# Variants of a nanobody against a DsrE/DsrF-like protein

The target is a DsrE/DsrF-like family protein from Bacillota.

Target sequence: MKVLFHVVELDKWEATLSNARDILQNDDDAVIEVIVMSKAASLFGGYSGYNFEGLFGNPRIRFTIGETALQENNLDKNMLPNGIFIEKSAITKMARLQNEGYAYIRL

Starting nanobody (VHH), numbered sequentially rather than by an antibody scheme: EVQLVESGGGLVQPGRSLTLSCAASGFTVSTTASGWYRQAPGKQRELVAAIFGDFTFYADSVKGRFTISRDNAKNSIYLQMNSLRPEDTALYYCAALVIRGGAKVYWGQGTQVTVSS

Predicted structure:
């Protein structure tokens, strides 16, 4: 199972992590991409005590932010936690993943 | 064909050390996100440690006691487990996310670690 979570709104973060954990627990072969756009990208600004619920560092889930979202939130890419992926175009990445058979979920 | 083969498990007393090995074939560990997971009876499989490039990650329960490492020449990853405790008893799995036309998780068969007096 391949799943793409599209996170645009800050208040969807906790639910996204909860559902991602549920998928990983129910399918050992599951691969997850979490693409964070717009205002939700502020989650990575001034990272301090933000809870990834033990998912950060897990090889089966990738957290990705687009360069546009960094600019929109006045974020310096050098201040992001190690292990966060940066894509030149988040929208292009989402389209490619769906063409590769990722299930698209926006909560 | 992608394969992951774990070795190095066994029965040890609390406070002792073990090194787990994971020999990989069919992909290159130096460019692949890999890690060690464990599963105790009746519990869910949990991430213990991960490595990808220069990035490493450790679960809080093992931080400071376990060390993940990679040997690119042997195409292998390792888990050095020090100061072992009974709660570390589990079946330990090597896993890798291999990207070839699409992402797929590969699992080893597991190696048992038992920590008991």

All structures and changes in binding described here come from calculation, not from experiment.

1. The first swap is Ser34→Met in the binder's CDR1, where the serine only grazes target Pro59. Predicted binding is improved, and this variant becomes the template, the design on which further swaps are made. Methionine makes no more of Pro59 than serine does, so the contacts do not explain the gain.

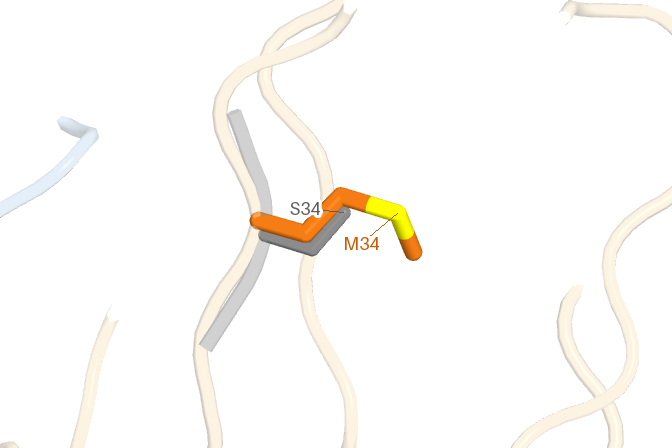
Ser34→Met, with the old side chain in gray and the new in orange; target residues, blue in close-ups, are too distant to appear here. Dashes in these pictures mark polar contacts in a single prediction; the text counts only contacts that most of the models share.

2. Ile99→Glu changes a CDR3 residue in marginal contact with target Arg62. The calculation favors the swap, and Glu99 joins the template. The carboxylate forms a salt bridge with Arg62, so the gain probably comes from giving that positive charge a partner in place of a hydrocarbon neighbor.

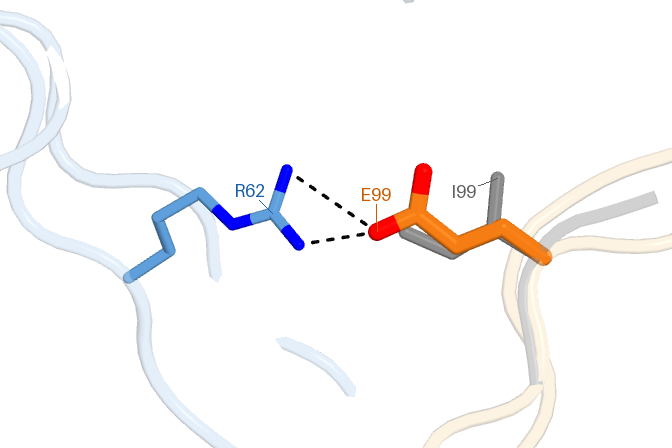
Ile99→Glu beside target Arg62.

3. Glu99→Ala cuts the side chain that pairs with target Arg62 back to a methyl group. Predicted binding is sharply reduced, and the template keeps Glu99. Alanine has no lasting contact with the target, which supports the idea that the salt bridge itself matters, beyond simply being rid of the isoleucine.

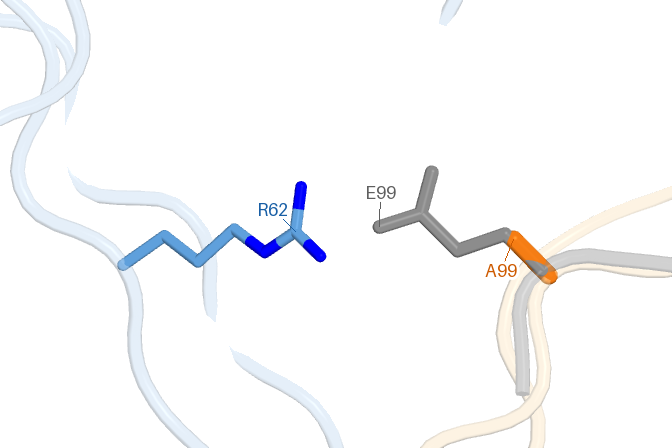
Glu99→Ala with target Arg62.

4. In CDR3, Leu97 rests against target Val31, and Leu97→Asn puts an amide of similar size there. This is computed to be strongly unfavorable. The variant cannot be placed on the target with confidence, so its contacts are unknown, but a polar group is probably a poor partner for the valine's methyls.

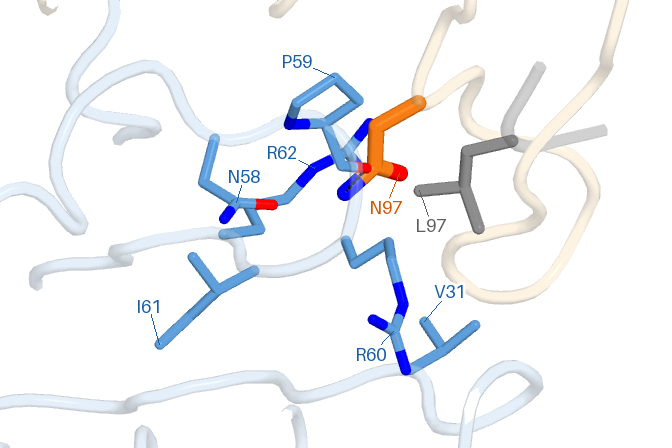
Leu97→Asn among target Val31 and Asn58 through Arg62.

5. Ala50→Arg puts a long, charged side chain in CDR2, where the alanine lies against target Pro59. The calculation heavily disfavors it. No reliable binding mode emerges; a space that suits a methyl group likely has no room for arginine.

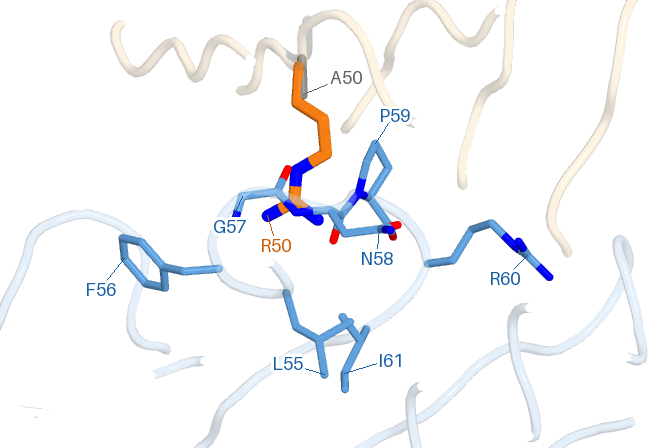
Ala50→Arg, laid onto the template's pose, with target Leu55 through Ile61.

6. Gly102 of CDR3 lightly brushes target Lys2 and Glu100, and this trial makes it Gly102→Tyr. Predicted binding is reduced, so glycine stays. The tyrosine manages only a glancing contact with Lys2, perhaps too little to repay the loss of glycine's backbone freedom in the loop.

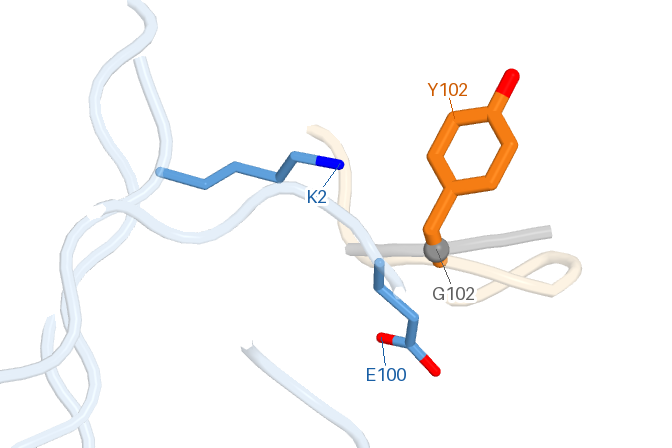
Gly102→Tyr near target Lys2 and Glu100.

7. Phe57→Arg replaces a CDR2 ring that sits against target Phe56 and Gly57. The swap is computed to be unfavorable and is dropped. Arginine keeps the contact with Gly57 and hydrogen bonds to the backbone of Phe56, but no longer packs against that residue. The aromatic packing seems to be worth more than the hydrogen bond.

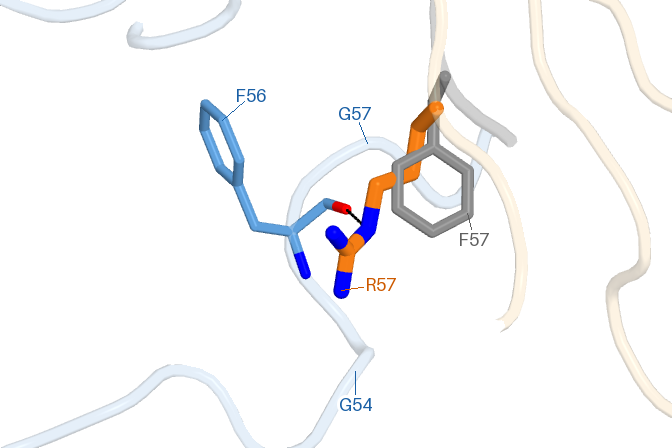
Phe57→Arg with target Gly54, Phe56 and Gly57.

8. Gly35→Ile adds a branched side chain at a CDR1 position just within reach of target Pro59. Predicted binding is greatly reduced. There is no trustworthy model of this complex, though crowding, either of the proline or of neighboring binder residues, is a plausible cause.

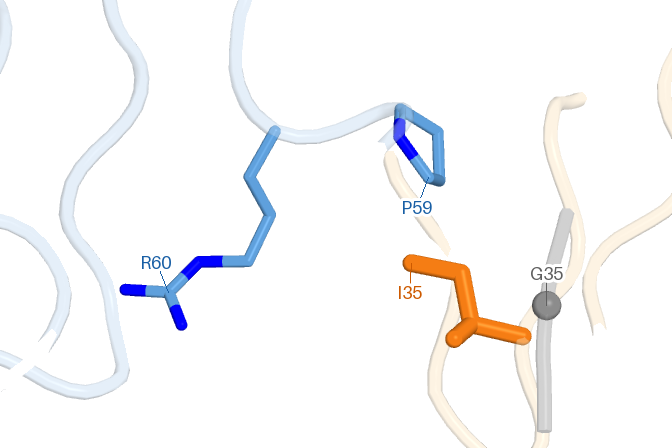
Gly35→Ile beside target Pro59 and Arg60.

9. With Leu97→Asp, a carboxylate replaces the leucine that meets target Val31. The swap is strongly disfavored by the calculation, and the binder's placement becomes uncertain. As with asparagine, the likely cost is stripping water from a polar group to set it against a nonpolar surface.

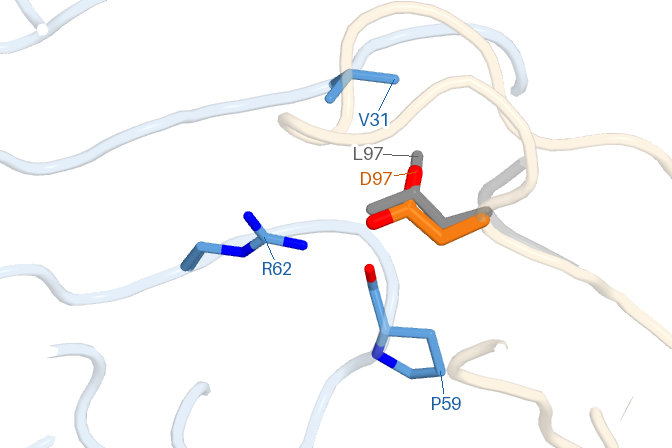
Leu97→Asp, superimposed on the template's pose, with target Val31, Pro59 and Arg62.

10. Val105→Tyr enlarges a CDR3 residue that leans on target Arg60. The result is a large reduction in predicted binding, and valine is retained. The calculation settles on no convincing arrangement, possibly because the ring is too big for the space the valine occupies.

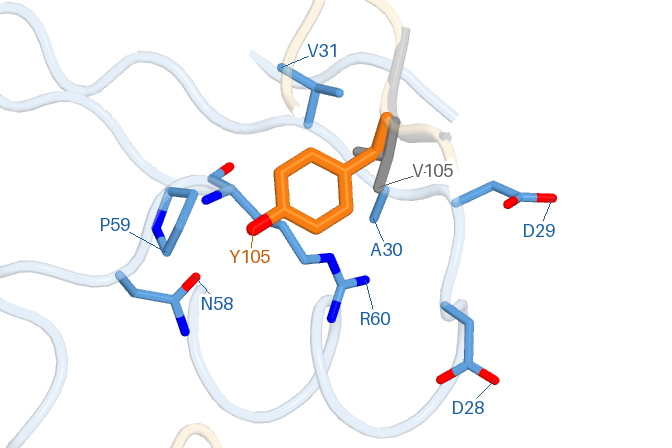
Val105→Tyr, laid onto the template's pose, with target Asp28 through Val31 and Asn58 through Arg60.

11. Gly35→Ser gives a small polar side chain to the glycine that skims target Pro59. The calculation disfavors it, and Gly35 remains. Serine does pack against Pro59, but the binder's framework Tyr37 loses its packing on target Arg60. Taken with the larger penalty for isoleucine, this suggests that even a small side chain here disturbs the fit of its neighbors.

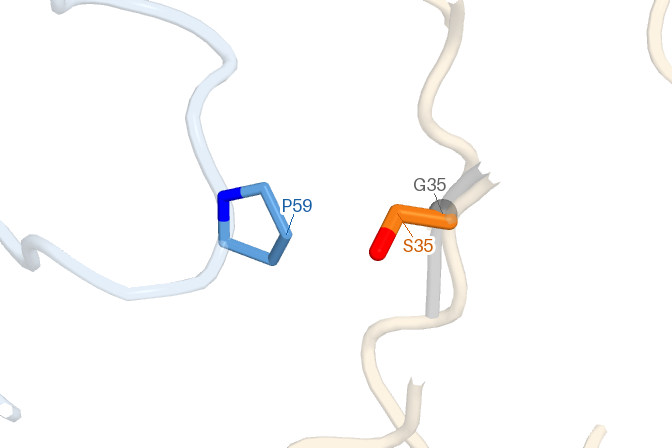
Gly35→Ser next to target Pro59.

12. Leu97→Ile keeps a hydrocarbon at the contact with target Val31 and moves its branch point closer to the backbone. Predicted binding is improved, and Ile97 enters the template alongside Met34 and Glu99. Isoleucine packs against target Pro59 and Arg60 as well as Val31. Further along CDR3, the backbone of Gly102 now hydrogen bonds to target Glu100, while Ala103 meets target Val31 and makes a backbone hydrogen bond to target Tyr102. The new shape appears both to fill the site better and to help seat the rest of the loop.

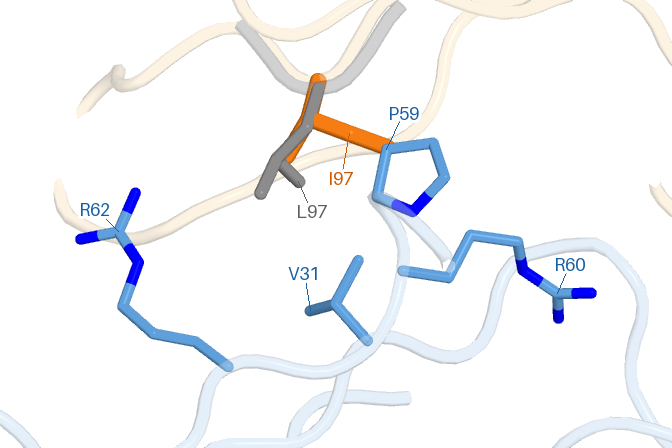
Leu97→Ile among target Val31, Pro59, Arg60 and Arg62.

13. Ile97→Val takes one carbon from the side chain that spans target Val31, Pro59 and Arg60. Predicted binding is essentially unchanged, and the template keeps isoleucine. Valine holds Pro59 and Arg60 but lets go of Val31, and the backbone hydrogen bonds from binder Gly102 and Ala103 disappear, while binder Ala33 gains a contact with target Pro59. That contact may compensate, or the packing shared by the two β-branched residues may matter more than the loop's hydrogen bonds.

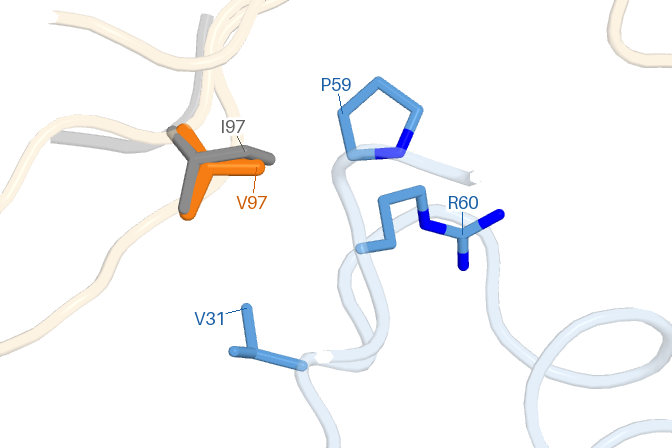
Ile97→Val with target Val31, Pro59 and Arg60.

14. Ala50→Leu offers target Pro59 a larger nonpolar group than the methyl now touching it. This is computed to be highly unfavorable, and no dependable structure of the complex results. Since both leucine and arginine fare badly here, size is a likelier problem than charge.

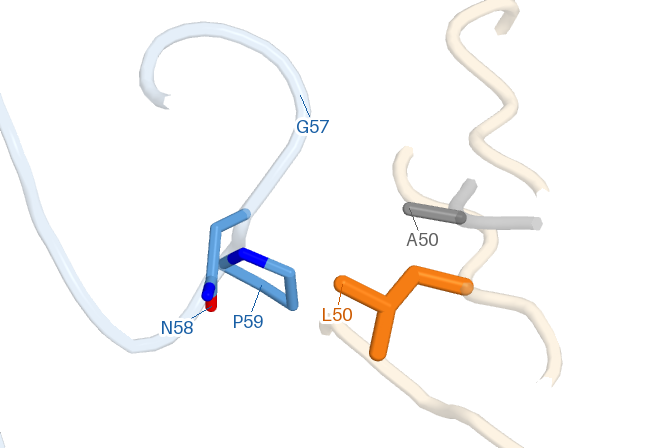
Ala50→Leu beside target Gly57, Asn58 and Pro59.

15. Gly102→Tyr is now made on the Ile97 template, where the glycine backbone hydrogen bonds to target Glu100. Again predicted binding is reduced. The ring packs against Glu100 in place of that bond, binder Ile97 loses target Val31, and binder Ala103 loses its hydrogen bond to target Tyr102. Accommodating the side chain probably shifts the loop.

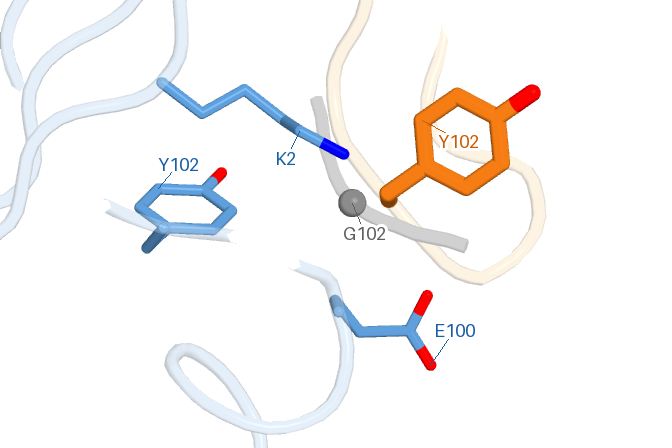
Binder Gly102→Tyr with target Lys2, Glu100 and Tyr102.

16. Gly102→Asn puts a smaller, polar side chain on the same glycine, whose backbone bonds to target Glu100. The calculation disfavors the swap, leaving the template as it is. Asparagine packs against target Lys2 and hydrogen bonds both to it and to the backbone of Glu100. However, binder Ile97 and Ala103 both lose target Val31, and Ala103 also gives up its bond to target Tyr102. The local gains seem to come at the expense of a loop shape that glycine adopts more easily.

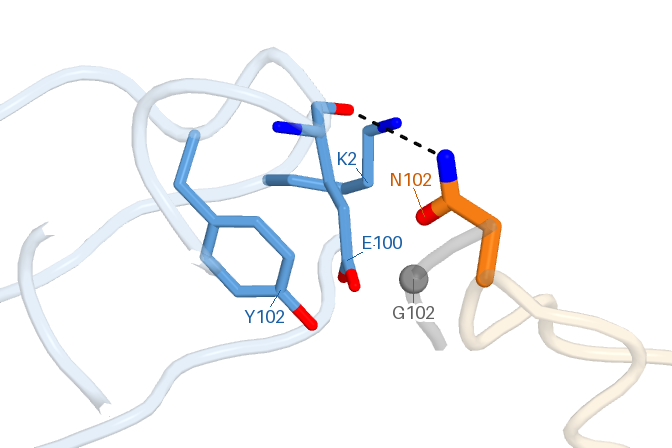
Binder Gly102→Asn with target Lys2, Glu100 and Tyr102.

The best design is the template from trial 12, carrying Ser34→Met, Leu97→Ile and Ile99→Glu. Its predicted binding is greatly improved over the start, and its interface is modelled with moderate confidence.

Final sequence: EVQLVESGGGLVQPGRSLTLSCAASGFTVSTTAMGWYRQAPGKQRELVAAIFGDFTFYADSVKGRFTISRDNAKNSIYLQMNSLRPEDTALYYCAAIVERGGAKVYWGQGTQVTVSS

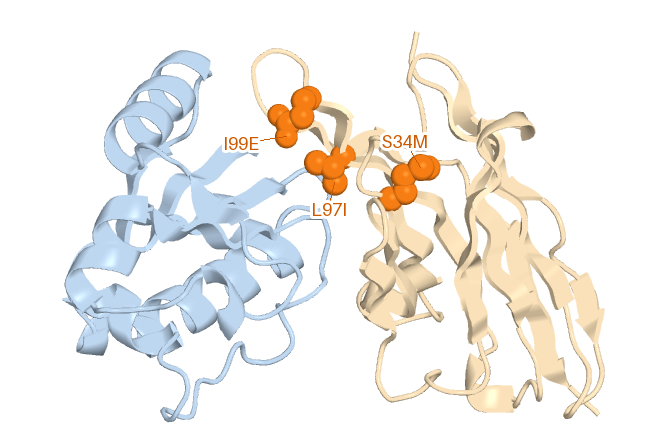
The final complex, with the target in pale blue, the binder in pale orange, and binder Met34, Ile97 and Glu99 as orange spheres.

Against this target, the predictions favor a close, largely nonpolar fit around its Phe56 to Arg60 loop. Binder Tyr37, Leu47, Ala50 and Ile97 surround target Pro59, binder Phe55 and Phe57 cover target Phe56 and Gly57, and binder Phe52 meets target Phe85. Charge pairs complete the site, with binder Glu99 on target Arg62 and binder Arg45 on target Asp28, which binder Trp107 also contacts. Several of these positions, including all those in the framework, are not varied here, so their roles rest on the model alone.

Among the binder positions tested, the calculation prefers glutamate at 99, a β-branched hydrophobic residue (isoleucine or valine) at 97, and an aromatic ring over arginine at 57. It also prefers methionine to serine at 34, for no evident interfacial reason. It disfavors polar groups at 97, added bulk at Ala50 or Val105, and every replacement tried for Gly35 and Gly102, even those that make new contacts of their own.